# Designing a minibinder for a DUF1127 protein

How can one binder surface suit both oily and positively charged side chains? This site, on a DUF1127 domain-containing protein from Sulfitobacter sp. SK011, runs from a hydrophobic helical stretch into one rich in lysine and arginine. Nonpolar groups tend to seek cover, while buried charges need polar partners.

Target sequence: MWSKSIPGSLQAYFADLIIAAKVAKARRARYRETYSELSALSDRDLADIGIARSYIRRLAIEESMKVTSA

Starting binder, 78 residues: SDEEIRRAIAQAQELRGIYIEDLEETLARIRRRAERLARGPSEELEEDIREDLEEAISAINNIIEASNSIAALARLLQ

This is the structural model for those sequences.
Amino acid sequence: MWSKSIPGSLQAYFADLIIAAKVAKARRARYRETYSELSALSDRDLADIGIARSYIRRLAIEESMKVTSA
Amino acid sequence: SDEEIRRAIAQAQELRGIYIEDLEETLARIRRRAERLARGPSEELEEDIREDLEEAISAINNIIEASNSIAALARLLQ
Repeated sequence: MWSKSIPGSLQAYFADLIIAAKVAKARRARYRETYSELSALSDRDLADIGIARSYIRRLAIEESMKVTSA
Repeated sequence: SDEEIRRAIAQAQELRGIYIEDLEETLARIRRRAERLARGPSEELEEDIREDLEEAISAINNIIEASNSIAALARLLQ
């Protein structure tokens, strides 16, 4: 699993995982924010902005993917 | 060196802490949603809770993996 030069590699390995974990957490938070905000709109409000209620989840996913750093 | 191993342990502990915080937040959200669901049926709340449960399971698996890494690194100091 780890080589004899592991100490330097281990630090980079965990540092990368920490960054990925923070980004994933931020993405989930953005998803929930977007989903909650759009889901709270009435059917009339959604129609006014041209969004089907069935599309809310996809929009929330797309919005969450804009997070690329924590 | 032992210093490098201890530093890696500290990093793995930080990683585990992030996942533990994730799990705590997710479980609190599940509890709140379950309380709302108890007041009447809602397919939306059921799906929200299912997503939360998947998130919690992922956090638990990540906590286990980080804990295994910490244990393995700690054995290198002995």

All structures and outcomes here are computed predictions, with no laboratory measurement of binding behind them.

Initially, the binder's helix 1 lies along the target from P7, past F14 and I18, to K25, R28 and R32, with helix 2 contributing near either end. Each step mutates the incumbent, the best design so far, and is compared with it. Mutations and residues not marked as the target's belong to the binder.

## Step 1

What do E25->A and R29->K do in helix 1?

Result: The variant ranks far lower. In the incumbent, E25 forms a salt bridge with target K25, and R29 rests against target R32 despite their like charges. Alanine cannot make that bridge, and lysine keeps the positive charge. The lost pairing may matter, but the variant has no reliable pose to inspect.

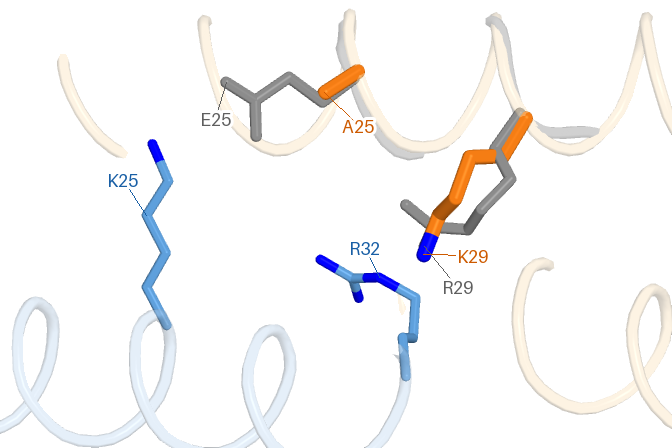
R29->K and E25->A near target K25 and R32, overlaid on the earlier pose, with old side chains gray, new ones orange and target residues blue. These views use one predicted model apiece and draw its polar contacts as dashes; some don't hold up in repeat predictions, and the text doesn't count them.

## Step 2

How does helix 1 respond to A12->W and E14->Q?

Result: This pair is far inferior by the score. A12 originally sits against target F14, and E14 against target I18. Tryptophan may overfill the space alanine occupies, while glutamine removes a charge. The model cannot place the variant with confidence, leaving either explanation open.

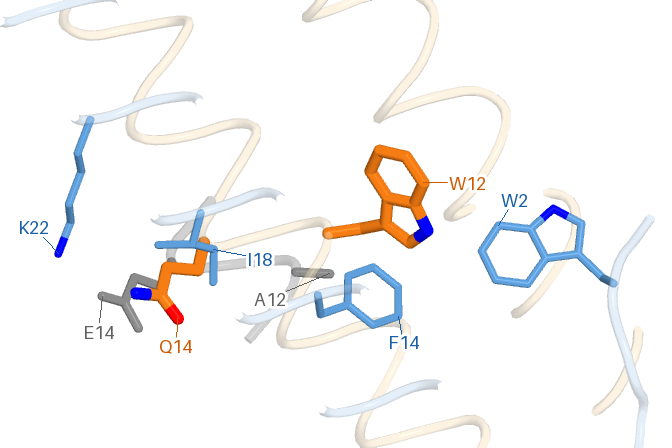
A12->W and E14->Q with target W2, F14, I18 and K22.

## Step 3

What follows from A8->L in helix 1 and L53->I in helix 2?

Result: The design ranks lower. L8 keeps alanine's contacts with target L10 and F14 and adds target Q11, while position 53 has no lasting contact either way. E14 also gains a salt bridge to target K22. These added contacts do not explain the decline.

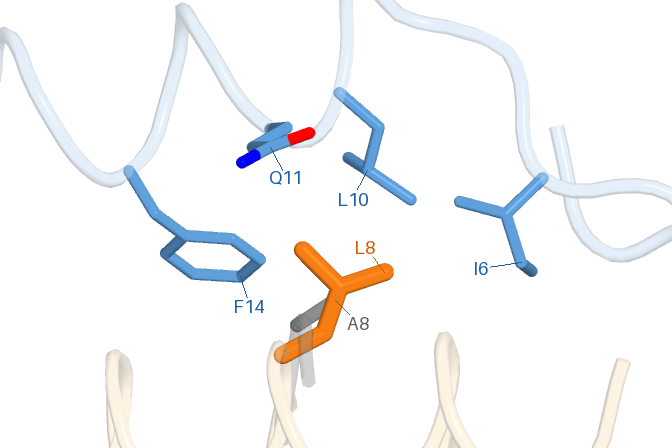
A8->L beside target I6, L10, Q11 and F14.

## Step 4

Where do E14->M in helix 1 and E55->S in helix 2 leave the design?

Result: It is inferior by the score. M14 lies against target I18 as glutamate does, but S55 gives up the packing on target R28 and the salt bridges to target R28 and R32. That loss plausibly outweighs a new backbone hydrogen bond from E4 to target Q11 and a bridge from D48 to target R57.

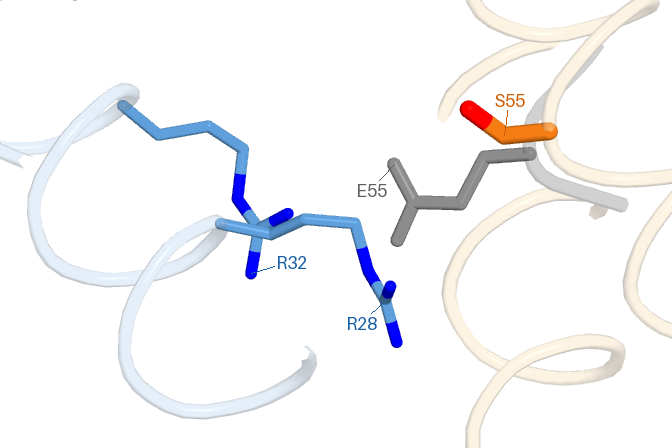
E55->S facing target R28 and R32.

## Step 5

What is the effect of E43->P and A74->E, both in helix 2?

Result: The ranking is about level, and the incumbent stays. Neither position holds a steady target contact before or after, which may explain the tolerance. A salt bridge appears between E14 and target K22 without a clear benefit.

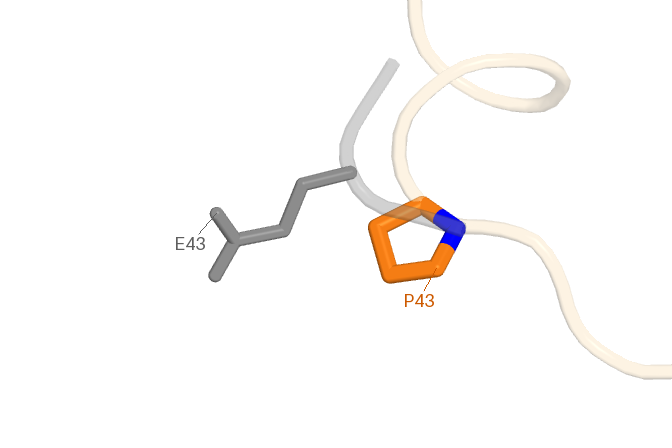
E43->P, with no target residue near enough to draw.

## Step 6

How does E21->D in helix 1 combine with E55->S?

Result: The combination ranks far lower. E21's salt bridge to target K25 dwindles to a marginal contact with the shorter aspartate. S55 only grazes target R28, where glutamate bridges to target R28 and R32. As in step 4, leaving those arginines without this acid is a likely cost.

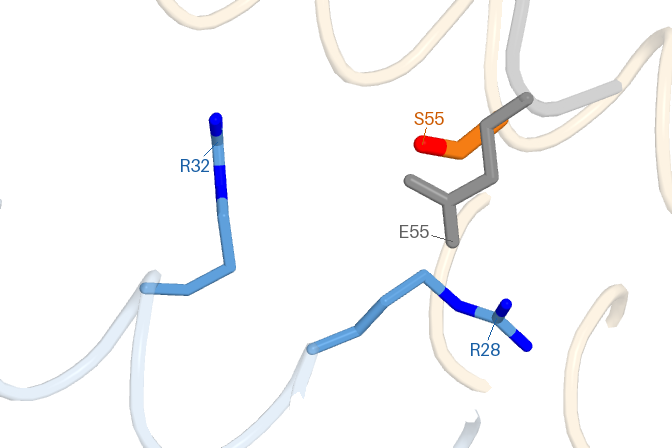
E55->S alongside target R28 and R32.

## Step 7

What happens with E14->Q and E21->K in helix 1?

Result: By the score, the variant is far inferior. The incumbent's E14 touches target I18, and its E21 pairs with target K25. Removing one acid and reversing the other could create repulsion along this basic stretch, though no dependable pose emerges. E14->Q also appears in step 2, so it remains a suspect there.

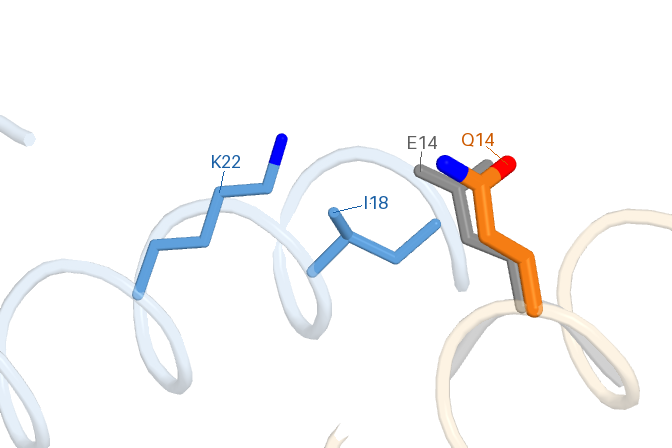
E14->Q near target I18 and K22, overlaid on the earlier pose.

## Step 8

How do A12->Y in helix 1 and E51->V in helix 2 fare?

Result: They rank far lower, with no trustworthy placement. Beforehand, A12 meets target F14, while E51 only brushes target Y31 and R57. Together with step 2, this suggests that position 12 lacks room for a ring, although each test carries another mutation.

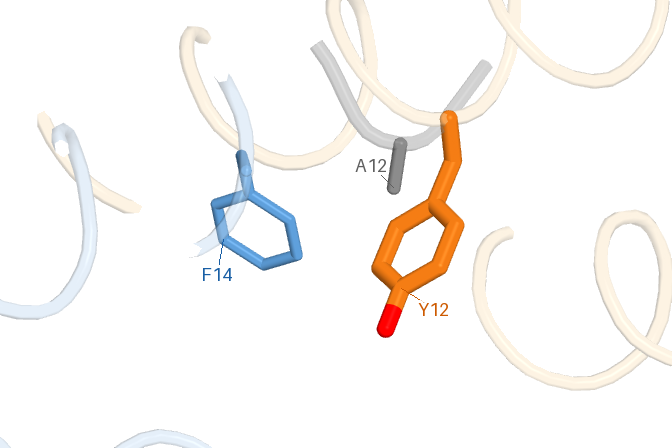
A12->Y beside target F14.

## Step 9

What comes of Y19->E and E21->S in helix 1?

Result: The incumbent is far superior by the score. Its Y19 packs against target A21, which E19 scarcely reaches, and S21 loses the salt bridge to target K25. A carboxylate is probably poor cover for alanine's methyl group, but the two losses cannot be separated.

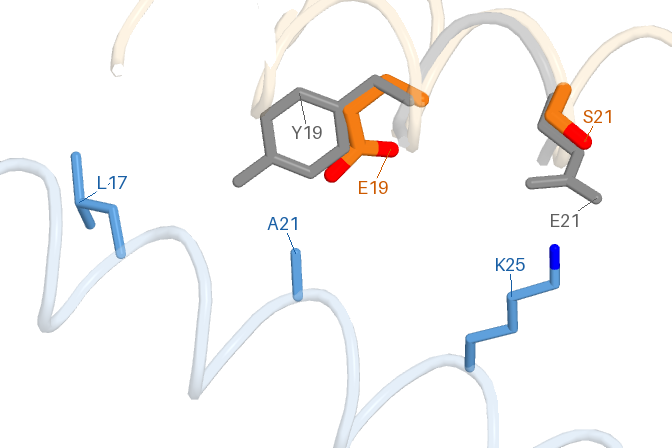
Y19->E and E21->S with target L17, A21 and K25.

## Step 10

What do E25->Y in helix 1 and E55->I in helix 2 bring?

Result: The variant ranks far lower. The original glutamates pair with target K25 and with target R28 and R32, respectively. Neither replacement can form a salt bridge, so lost charge complementarity is a reasonable inference. The new pose is too uncertain to confirm it.

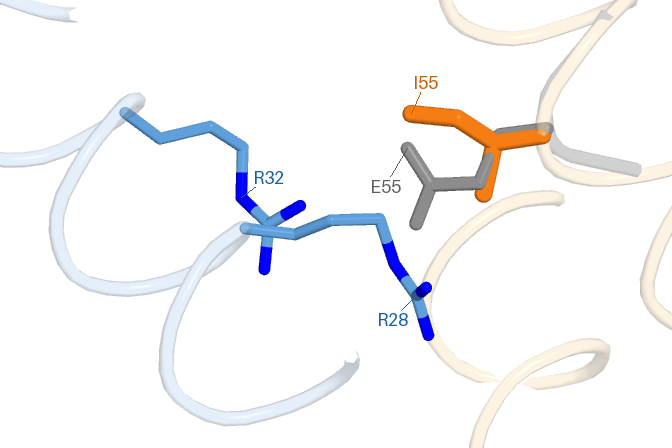
E55->I near target R28 and R32, overlaid on the earlier pose.

## Step 11

How does the design respond to Q11->R and E25->D in helix 1?

Result: It is far inferior by the score. Binder Q11 originally hydrogen-bonds to the backbone of target Q11 and packs against that residue and target F14. Arginine may fit poorly there, and aspartate may fall short of E25's partner, target K25. Neither idea can be checked, since the placement is unreliable.

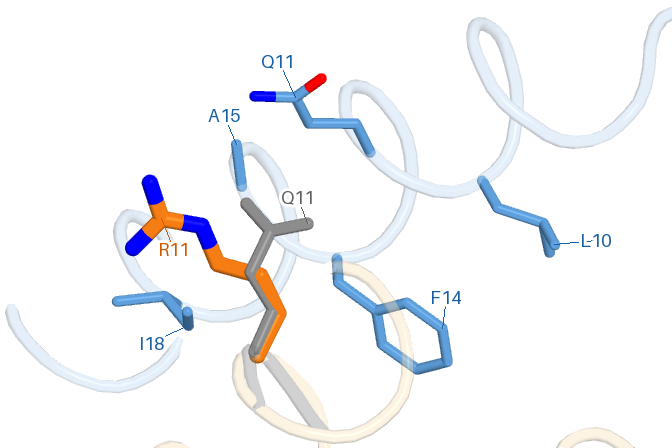
Binder Q11->R among target L10, Q11, F14, A15 and I18, overlaid on the earlier pose.

## Step 12

What is the effect of R7->K in helix 1 and D48->Q in helix 2?

Result: The pair ranks higher and is carried forward as the new incumbent. Position 7 only skims target Q11 with either side chain, and D48's faint contact with target Y35 gives way to no steady contact. These peripheral changes offer no evident reason for the gain.

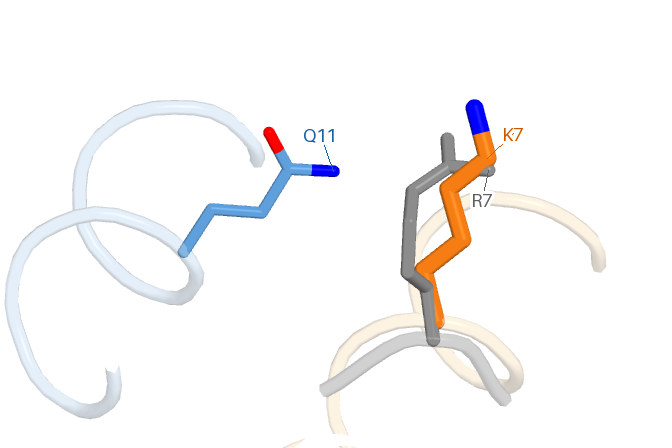
R7->K near target Q11.

## Step 13

What follows from I18->F in helix 1 and E44->D in helix 2?

Result: Superior by the score, this variant becomes the incumbent. Binder I18 touches target K22, whereas F18 spreads across target A21, K22 and K25, plausibly using the lysines' hydrocarbon stems. D44 turns a glancing contact with target Y35 into packing and a hydrogen bond. Either mutation could contribute. Elsewhere, E51 gains a salt bridge to target R57, and E21 loses its bridge to target K25.

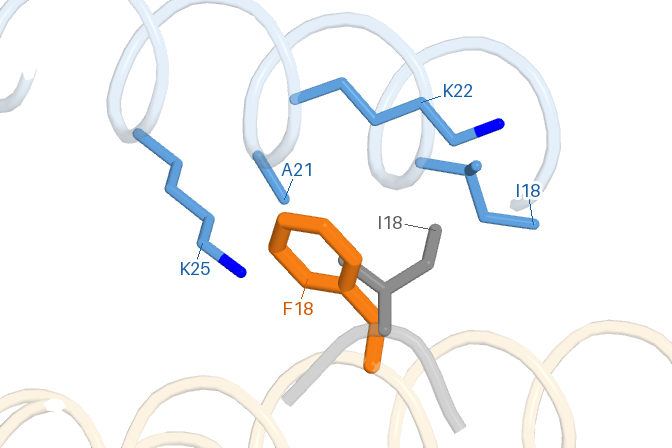
Binder I18->F with target I18, A21, K22 and K25.

## Step 14

How do F18->W and R29->F in helix 1 compare?

Result: They rank far lower. W18 retains target K22 and K25 but loses target A21. F29 still lies against target R32, without the like charge, yet R33 now approaches that arginine. E21 regains its bridge to target K25, and Q48 hydrogen-bonds to target Y31. These mixed changes do not readily account for so large a drop.

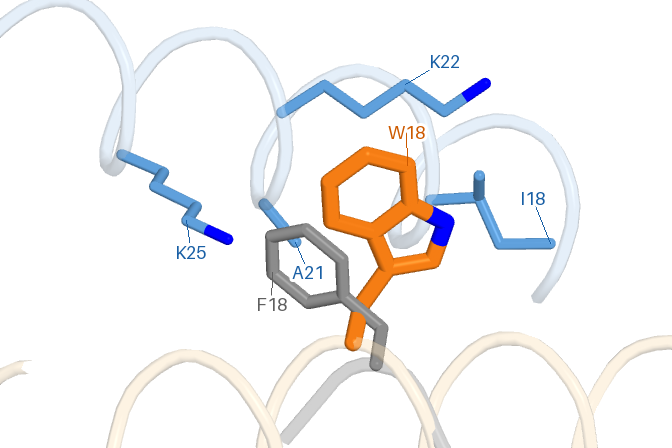
F18->W with target I18, A21, K22 and K25.

## Step 15

What do E51->Y and L76->M do in helix 2?

Result: The score is essentially unchanged, so the incumbent remains. Position 51 trades its salt bridge to target R57 for packing against target R28, Y31 and R32. M76 barely reaches target W2, which leucine packs against. Ring contacts may offset the losses.

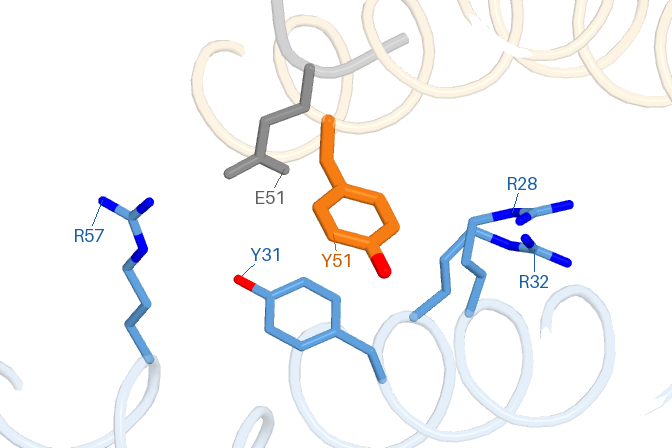
E51->Y among target R28, Y31, R32 and R57.

## Step 16

What happens with D22->Y in helix 1 and L73->F in helix 2?

Result: This design is far inferior by the score. In the incumbent, D22 pairs with target R28, and L73 nestles against target L10 and F14. Tyrosine removes the charge, while phenylalanine may crowd the hydrophobic patch. Without a credible pose, the cause stays unresolved.

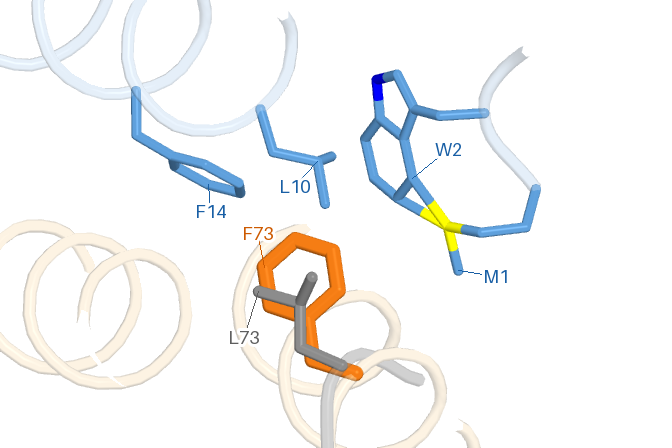
L73->F near target M1, W2, L10 and F14.

## Step 17

Where do F18->E in helix 1 and E55->G in helix 2 lead?

Result: The variant ranks far lower and has no secure placement. Glutamate replaces the ring covering target A21, K22 and K25, while glycine removes the side chain that bridges to target R28 and R32. Glycine also tends to destabilize helices, so packing, charge and fold could all suffer.

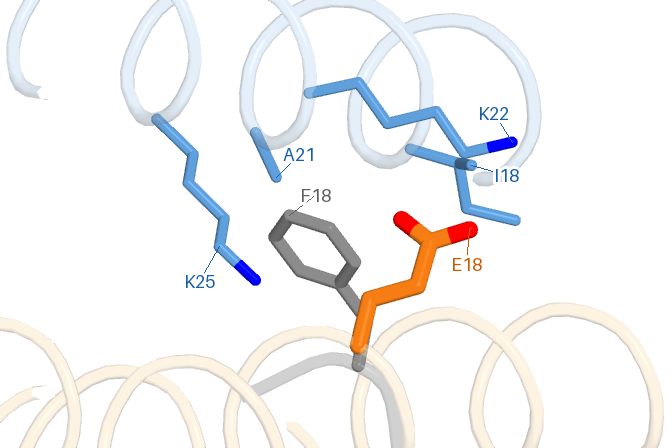
F18->E with target I18, A21, K22 and K25, overlaid on the earlier pose.

## Step 18

How do K7->R and L15->M in helix 1 fare?

Result: By the score, they are far inferior. Both positions keep their partners: target Q11 for position 7, and target L17 and I18 for position 15. However, L73 loses target F14 while A72 picks up target W2. Methionine may subtly shift the hydrophobic packing, but the return to arginine, partly undoing step 12, could also matter.

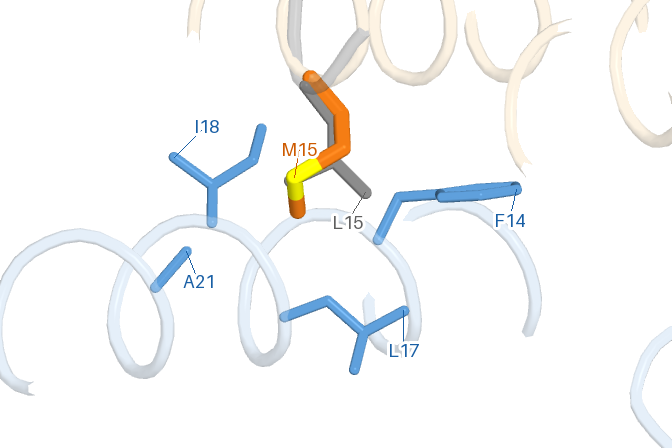
L15->M beside target F14, L17, I18 and A21.

## Step 19

What comes of F18->I and D22->W in helix 1?

Result: The design ranks higher, and both mutations are kept. The restored I18 touches only target K22, giving up target A21 and K25. W22 exchanges aspartate's salt bridge to target R28 for packing across target A24, K25 and R28, and E51 gains a hydrogen bond to target Y31. The broad indole may cover the basic residues' stems while isoleucine leaves it room. Neither mutation is isolated, but the bridge at position 22 appears dispensable here, which casts more suspicion on L73->F in step 16.

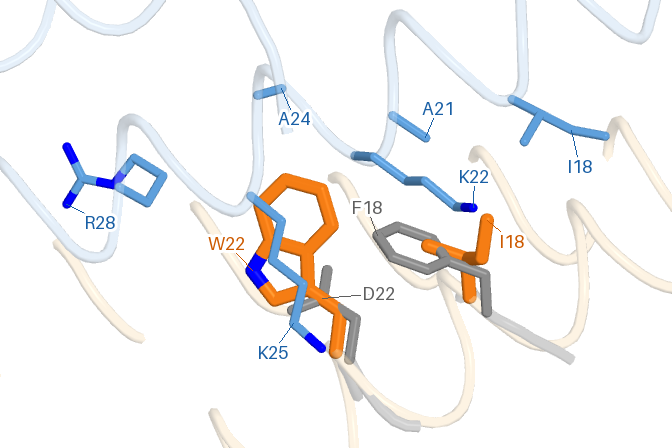
D22->W and F18->I with target I18, A21, K22, A24, K25 and R28.

## The resulting design

The step 19 variant is the best overall, ranking far higher than the start, with a confidently predicted interface. Its net mutations are R7->K, D22->W, E44->D and D48->Q.

Final sequence: SDEEIRKAIAQAQELRGIYIEWLEETLARIRRRAERLARGPSEDLEEQIREDLEEAISAINNIIEASNSIAALARLLQ

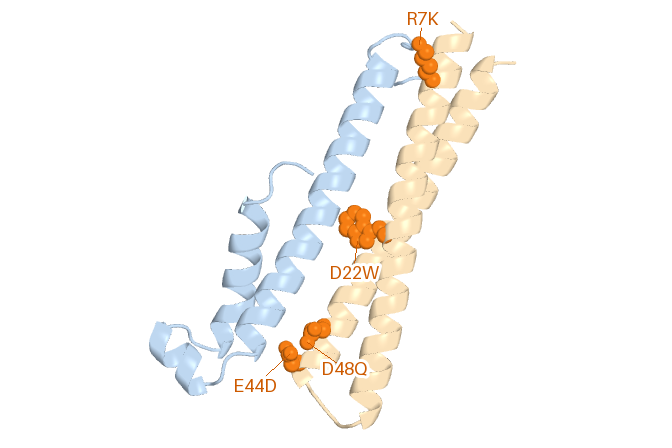
The final complex, with the target pale blue, the binder pale orange and side chains that differ from the start as orange spheres.

## What this target wants

Every step pairs mutations, so the advice for individual positions is inferred.

At the hydrophobic end, the predictions favor a close fit around target F14: small A8, A12 and S69, aliphatic L73, and binder Q11 with its hydrogen bond to the target backbone. Further along, they favor L15 against target L17 and I18, and Y19 over target A21.

Along the basic stretch, they favor nonpolar cover together with well-placed acids. Binder I18 and W22 supply the cover, while E25 pairs with target K25, and E55 with target R28 and R32. Beyond them, D44 and E51 hydrogen-bond to target Y35 and Y31, respectively, and E51 also pairs with target R57, although tyrosine is tolerated at position 51.

The predictions argue against bulkier side chains at positions 8, 12 and 73, and against replacing the glutamates at 14, 21, 25 and 55, since every variant doing so ranks lower. Extra contacts alone do not ensure stronger predicted binding.